Shaping a minibinder for an exposed hydrophobic patch

An oily patch on a protein surface poses a chemical problem: a partner must cover the nonpolar side chains without stranding nearby polar groups that would otherwise bond to water. The site considered here, on polyhydroxyalkanoic acid synthase from Corallincola, combined such a patch with exposed backbone and charged edges. The target sequence may represent just one domain of the enzyme.

Target: MAAILLVRAHDLGHDKVRELSEKVADKLAEKYGIEWQWQEELLIFTHDGGADGHLRPTEHQLEISIKLGFMLSLFKDSIETSINEQLDRLLS

Starting minibinder, 87 residues: QFSRKFRNILRLAREALRALRKRARELGKDEIRAIARDIRDYFARQKRRARERRKRGENGEEEEEEEEVLEEIEEELEEEVKKILSQ

Predicted complex (target, then binder):
């Protein structure tokens, strides 16, 4: 089993950080079939193959925390790289 | 022709098998068994969902083909796990 924990700073407004959060989640859905939905201010991740987690956008930070089951742990580095690439592109 | 969701399931399954092959030497036997169990459980759920869609839908031919592909990959998984654990 594995986990991904990433924290990034930002100076976006509420609407922009929310849009960025959705773009990150969409990339994960596209590449890995990870499903997502908003639950208030928290974007929830799930995958039937063994993933659950969240993205928490706050005033100045974006926190991403995902737990991976044994199957999806094979993709930990790939998933983390994909998230970082999206954040680099969108926060640059 | 398969749906986008099934194509993603298939791609993920094949990539998982490939990754397991590459990392077999660095993983312990207990880790390999746990990964294989997760993959089997995932395939079982996808096969059950395909059967349920077939019972409800007019796309029974497509769902039957999806079940057959998943069974083929499952057999490939079992052969690969047996080979890896015998090393």
């Amino acid at each position: 089993m594995a986990a991904i924990l990433l924290v990034r700073a930002h100076d976006l407004g509420h609407d922009k950080v929310r849009e960025l959060s959705e773009k990150v989640a969409d990339k994960l859905a596209e590449k890995y079939g990870i499903e997502w939905q908003w639950q208030e201010e928290l974007l929830i991740f799930t995958h039937d193959g063994g993933a659950d987690g969240h993205l928490r956008p706050t005033e100045h930070q974006l926190e991403i925390s995902i737990k991976l089951g044994f199957m999806l742990s094979l993709f930990k580095d790939s998933i983390e790289t994909s998230i970082n690439e999206q954040l680099d592109r969108l926060l640059s | 022709q398969f749906s986008r969701k099934f194509r993603n399931i298939l791609r993920l399954a094949r990539e998982a098998l490939r990754a397991l092959r590459k990392r077999a030497r660095e993983l312990g036997k207990d880790e390999i068994r746990a990964i294989a169990r997760d993959i089997r459980d995932y395939f079982a759920r996808q096969k059950r969902r395909a059967r349920e869609r077939r019972k409800r839908g007019e796309n029974g031919e497509e769902e039957e083909e999806e079940e057959e592909v998943l069974e083929e990959i499952e057999e490939e998984l079992e052969e690969e796990v047996k080979k890896i654990l015998s090393q």

Every structure and outcome below was predicted by computer, and none was measured.

In the starting model, the binder's first two helices covered the target's F70, M71, L72, L74 and F75, and the second also reached the target loop containing D48. A script chose edits to the binder, and each variant was made from, and compared with, the running best.

The first variant carried E58I, at a loop glutamate that had no lasting contact with the target. It scored about level with the starting design and was not kept. The isoleucine made no lasting contact either, so the position was probably too remote to matter.

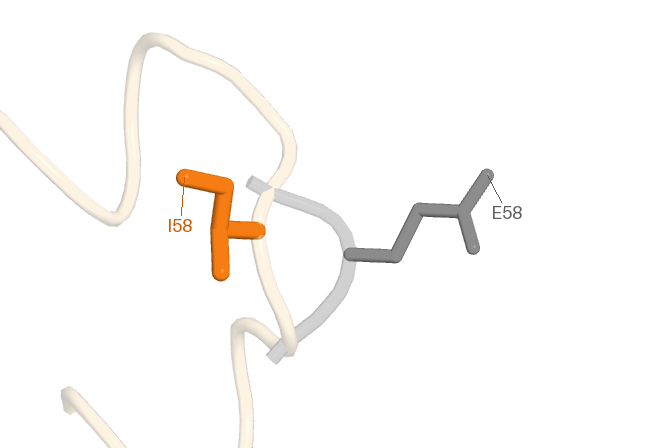
Binder edit E58I is shown with the old side chain gray and the new one orange; target residues, blue in close-ups, are too distant to appear. Dashes in these pictures mark polar contacts in a single prediction; a bond that most other predictions lack is treated as absent in the text.

Next, E15P and R23F were made together in helix 1, where E15 lay against the target's F75 and R23 grazed its S73 and L74. The pair scored far below the running best, and the binder could not be placed reliably. Proline may have disrupted the helix, though its effect was not separated from the phenylalanine's.

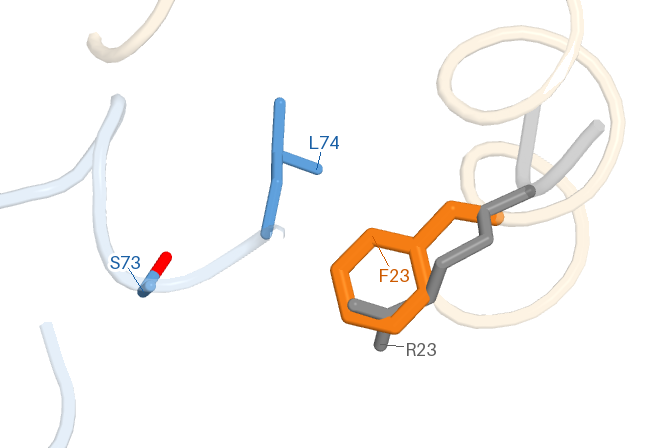
R23F is laid onto the earlier design's pose, beside target S73 and L74.

D38E lengthened a helix 2 aspartate that rested against the target's F70 and M71 and hydrogen-bonded to their backbone. The variant was predicted to bind more weakly. Glutamate kept the hydrogen bonds but lost the packing against M71, suggesting that the shorter acid fitted more snugly.

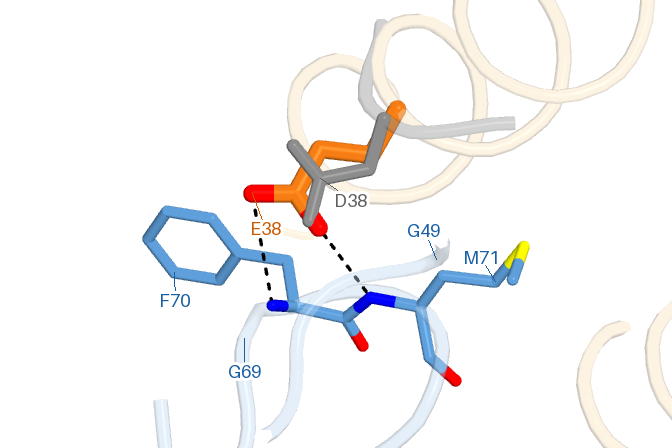
D38E is shown with target G49, G69, F70 and M71.

A19R replaced a helix 1 alanine that touched the target's L74. It was predicted to bind more tightly and became the running best. Arginine lay across both L74 and F75 and hydrogen-bonded to the backbone of L74. Its hydrocarbon stem and polar tip plausibly suited a spot where oily side chains adjoined an available backbone carbonyl.

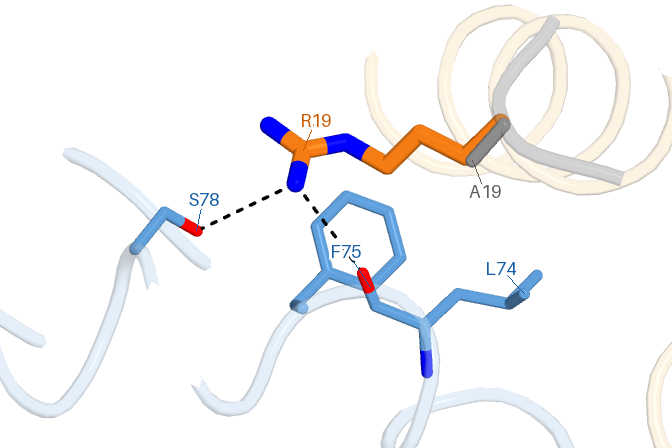
A19R is shown with target L74, F75 and S78.

R19Y exchanged that arginine for tyrosine, while A34Q altered a helix 2 alanine resting against the target's F70. This variant scored far below the running best and gave no dependable binding arrangement. Losing the arginine's backbone bond or crowding F70 could each have been responsible.

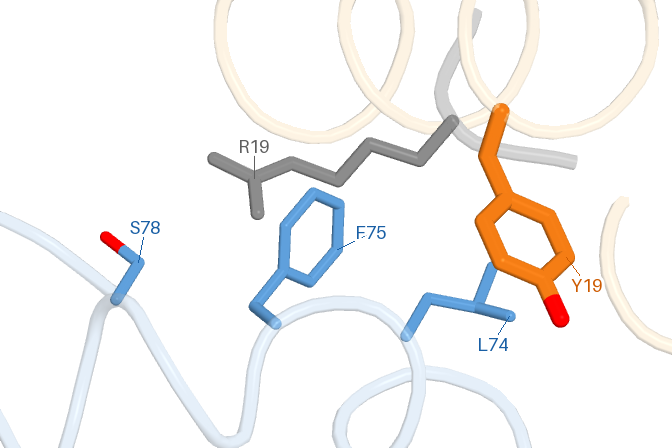
R19Y appears beside target L74, F75 and S78.

R11N shortened a helix 1 residue that hydrogen-bonded to the backbone of the target's K31. Predicted binding was essentially unchanged, and R11 stayed. Asparagine formed no persistent contact, so this peripheral bond apparently contributed little.

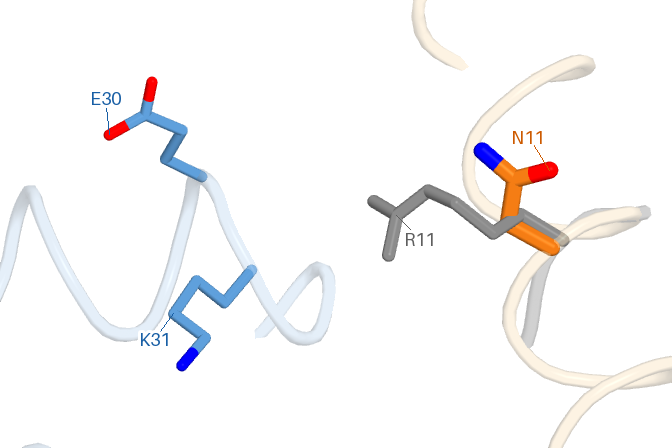
R11N is shown with target E30 and K31.

R11V and R19D removed the arginines bonded to the target backbone at K31 and L74, respectively. The variant was predicted to bind far worse. Valine made no regular contact, and aspartate touched L74 but lost the hydrogen bond and F75, while the binder's N8 gained a bond to the backbone of target A29. Since R11 had been replaceable, suspicion fell on the aspartate, which when charged cannot donate a hydrogen bond to a carbonyl.

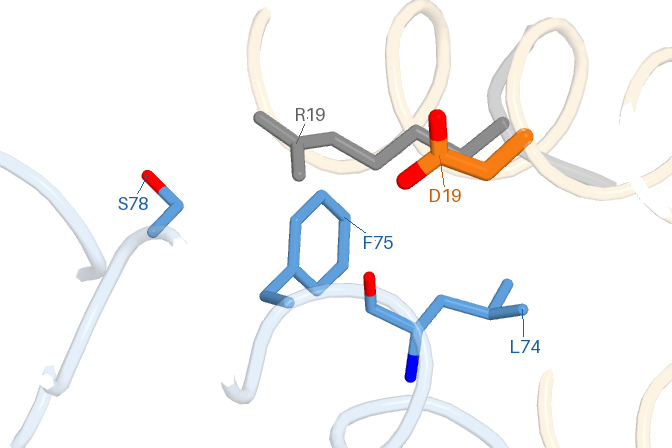
R19D is shown with target L74, F75 and S78.

K5E and L12A came together in helix 1, where K5 brushed the target's E35 and L12 nestled against its M71, L72 and F75. The pair was predicted to destabilize the complex greatly, and no reliable placement emerged. Trimming leucine probably left a hydrophobic gap, although the new glutamate might also have repelled E35.

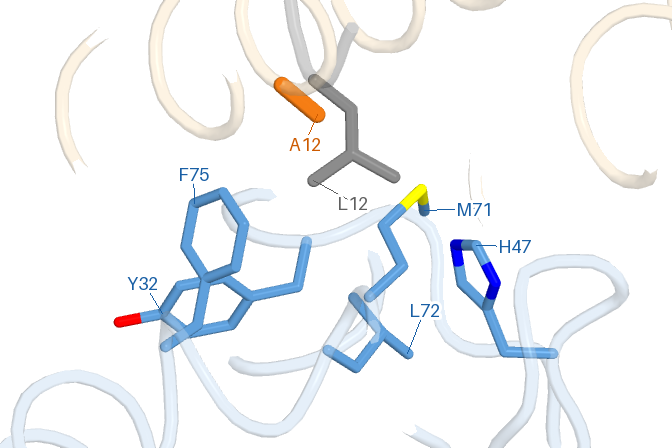
L12A appears among target Y32, H47, M71, L72 and F75.

R11E was paired with Y42E. The arginine bonded to the backbone of target K31, and the helix 2 tyrosine covered the target's H47, D48, G49 and M71. The variant scored far below the running best, with its position on the target unresolved. Y42E seemed the likelier cause, since it removed a broad ring and put an acid near D48, but it was not tried alone.

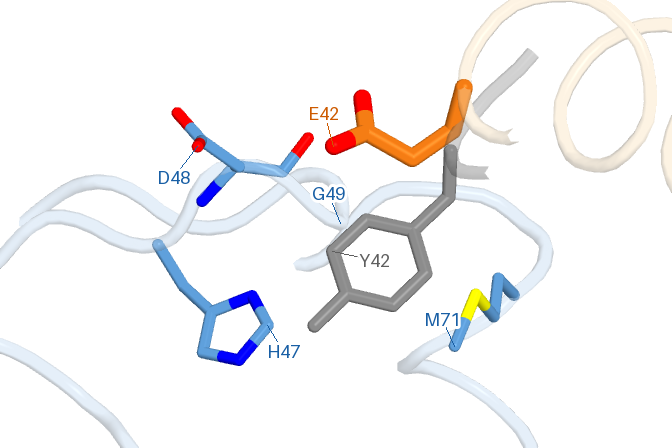
Y42E is laid onto the earlier design's pose, near target H47, D48, G49 and M71.

I73L changed a helix 3 residue with no sustained target contact. It scored above the running best and was carried forward with A19R. Leucine also stayed clear of the target, so its contacts did not explain the gain; packing within the binder was one possibility.

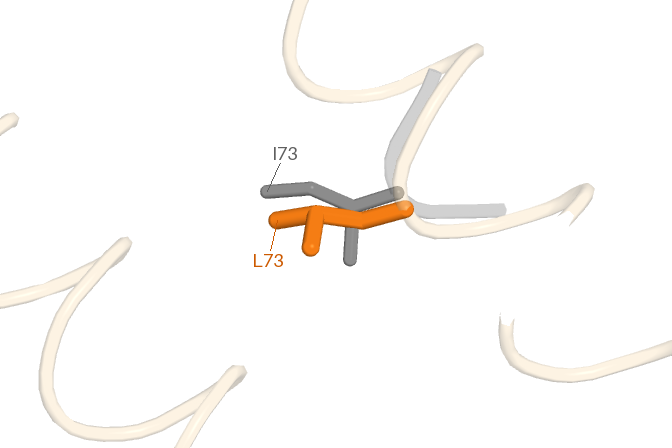
I73L is shown with no target residue near enough to draw.

A16M and R19H followed in helix 1. A16 touched the target's M71 and F75, while R19 now hydrogen-bonded to target S78 besides holding L74 and F75. The variant was predicted to bind worse. Methionine added contact with L74, as did the binder's L20, but histidine kept only the packing, and the binder's L12 lost M71. The extra nonpolar contact apparently did not repay those losses.

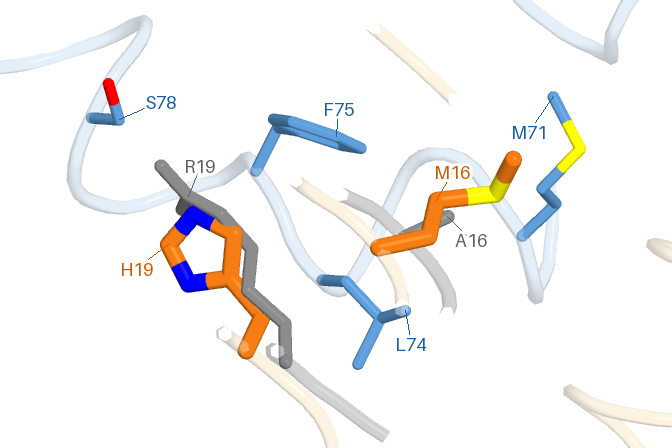
R19H and A16M are shown with target M71, L74, F75 and S78.

E15Y put an aromatic ring where glutamate had leaned on the target's F75. It was predicted to bind far more weakly. Tyrosine still touched F75, and the binder's R19 lost its bond to target S78, a modest change that did not readily explain so large a drop.

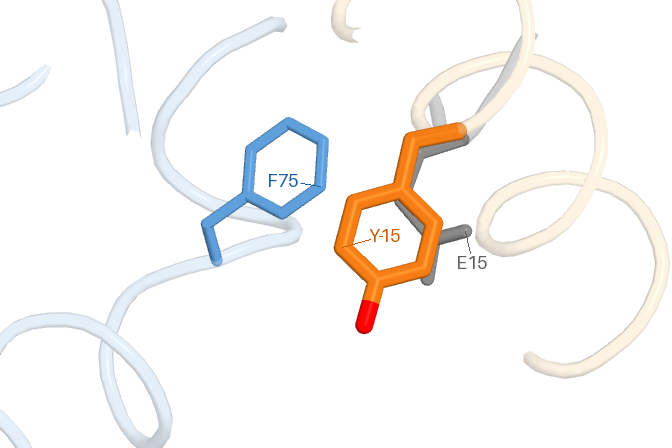
E15Y is shown with target F75.

R19Y was then made alone, replacing the arginine that engaged the target's L74, F75 and S78. It scored far below the running best and yielded no trustworthy complex. Tyrosine was thus damaging even without A34Q, perhaps because its rigid ring could not follow arginine's path to the backbone.

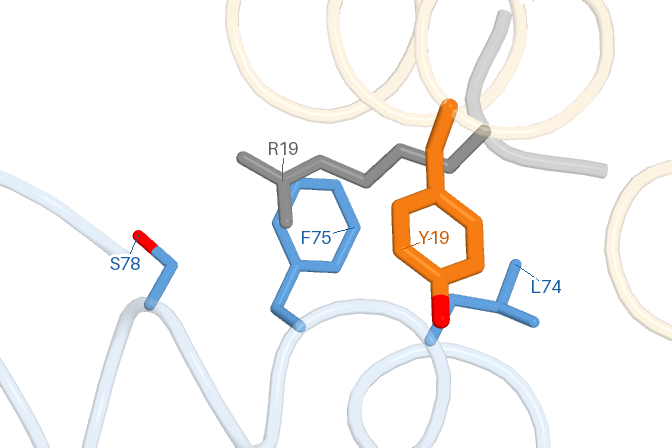
R19Y is shown with target L74, F75 and S78.

D38I and I39F changed neighbors in helix 2, where D38 bonded to the backbone of target F70 and M71, and I39 touched M71. Together they were predicted to destabilize the complex severely, leaving the binder's placement uncertain. Isoleucine could not supply aspartate's side-chain hydrogen bonds, and phenylalanine may have been too bulky; either could have mattered.

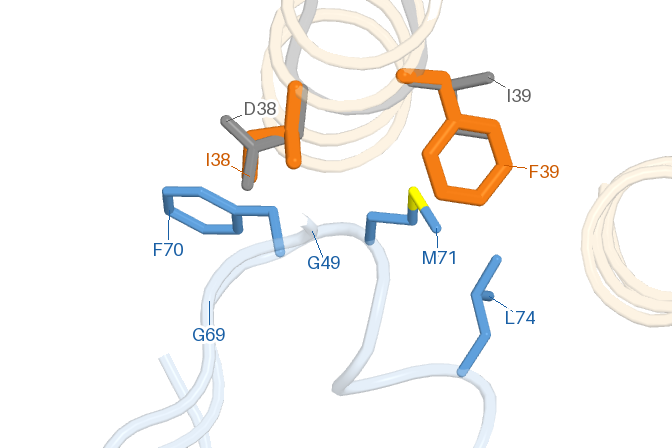
D38I and I39F are laid onto the earlier design's pose, with target G49, G69, F70, M71 and L74.

E15W and Q46I replaced the glutamate against target F75 and a helix 2 glutamine that skimmed target D48. The variant scored about even with the running best and was set aside. Tryptophan reached the target's Y32 as well as F75, isoleucine made no lasting contact, and the binder's K5 gained a salt bridge to target E35. The bond from binder R19 to target S78 vanished here too, making its loss a poor explanation for the E15Y result.

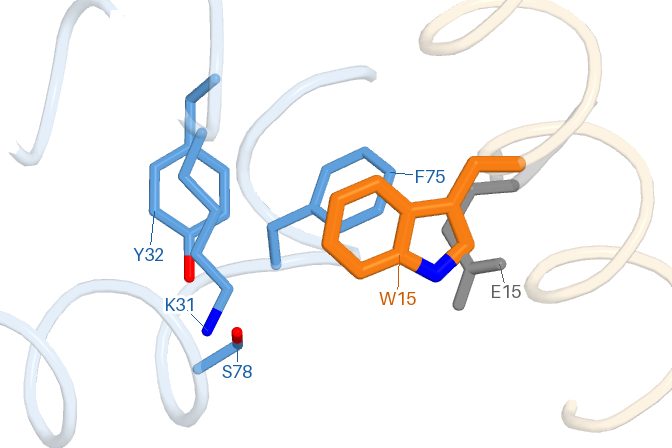
E15W appears with target K31, Y32, F75 and S78.

I35T and R49K were both in helix 2, where I35 touched the target's F70 and L74, and R49 formed a salt bridge with its D48. The pair was predicted to bind better, and both edits joined the running best. The new residues kept those same contacts, while the binder's L12 traded target L72 for Y32. A subtle reseating may have helped, but neither edit could be credited alone.

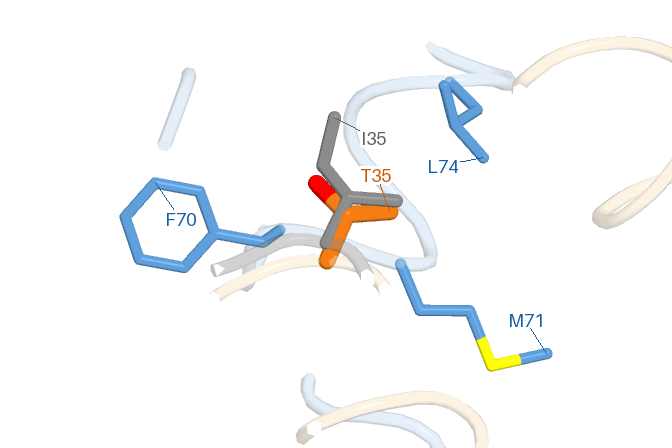
I35T is shown with target F70, M71 and L74.

N8Q extended a helix 1 asparagine that only just reached the target's E30. Predicted binding stayed about the same, and the edit was dropped. Glutamine hydrogen-bonded to the backbone of target A29 and E30, and the binder's K5 gained a salt bridge to target E35. Such edge interactions may have done little more than replace bonds to water.

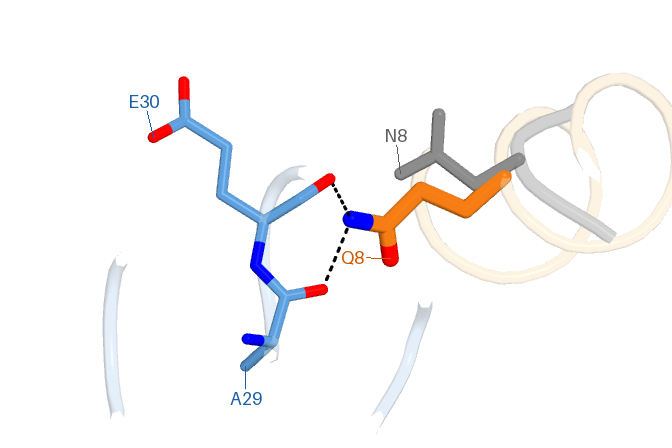
N8Q is shown with target A29 and E30.

R14I in helix 1 and S86A in helix 3 changed residues that had no persistent contact with the target. The variant scored below the running best. Neither replacement engaged the target, so the contacts left this decline unexplained.

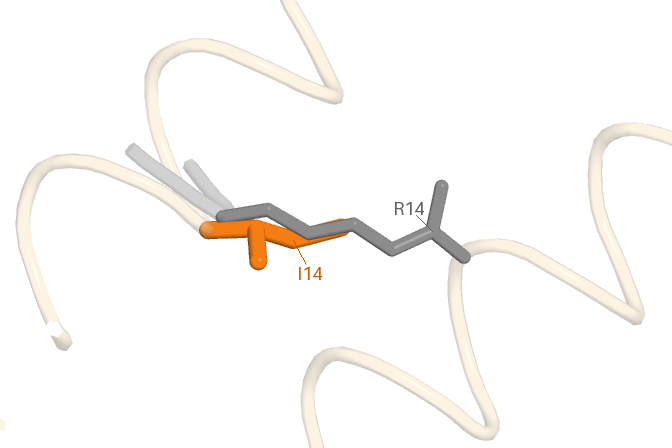
R14I is shown with no target residue within drawing range.

R11D and D41S replaced an arginine that now just brushed the target's E30 and K31, and a helix 2 aspartate without regular target contact. The pair scored on a par with the running best and was not retained. D11 made no lasting contact and S41 only grazed target D48, consistent with both positions being peripheral.

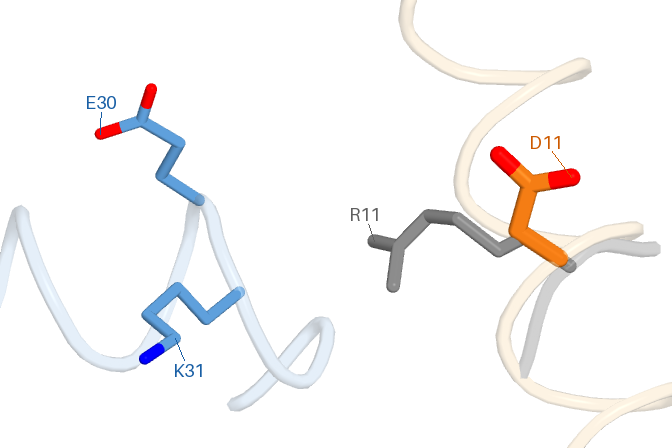
R11D is shown with target E30 and K31.

The best design overall carried A19R, I35T, R49K and I73L. It scored far above the starting design, and its interface was predicted with confidence.

Final design: QFSRKFRNILRLAREALRRLRKRARELGKDEIRATARDIRDYFARQKRKARERRKRGENGEEEEEEEEVLEELEEELEEEVKKILSQ

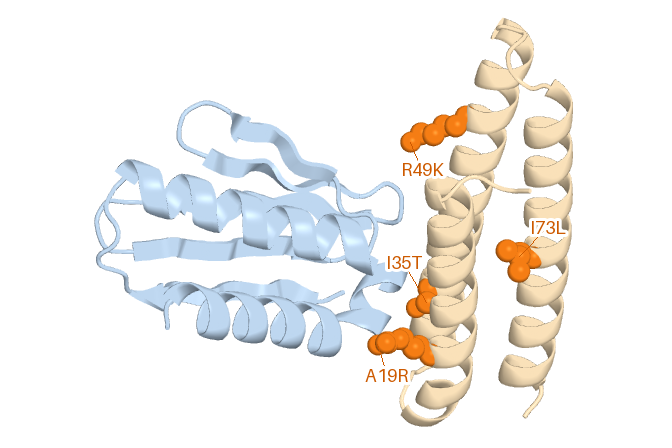
The final complex is shown with the target pale blue, the binder pale orange and the side chains that differ from the start as orange spheres.

The predictions favored a closely fitted cover for the oily patch, combined with hydrogen bonds to the adjoining backbone. On binder helix 1, that meant leucine at 12 and alanine at 16 against the target's M71 and F75, and a long, flexible donor, arginine, at 19 to reach the L74 backbone. On helix 2, aspartate was preferred over glutamate at 38 for bonding to the backbone of target F70 and M71. The binder's modestly sized A34, T35 and I39 lined the patch, its Y42 spanned target M71 and the neighboring loop, and its R45, Q46 and K49 offered polar or positive partners to target D48.

The predictions argued against tyrosine at binder position 15 or 19, although tryptophan at 15 was tolerated alongside Q46I. Less certainly, because the edits came in pairs, they disfavored proline in helix 1, shrinking L12, acids at 19 or 42, and added hydrophobic bulk at 38 and 39. Hydrogen bonds from binder positions 8 and 11 made little difference, so the predictions favored securing the contacts around the central patch over adding more at its rim.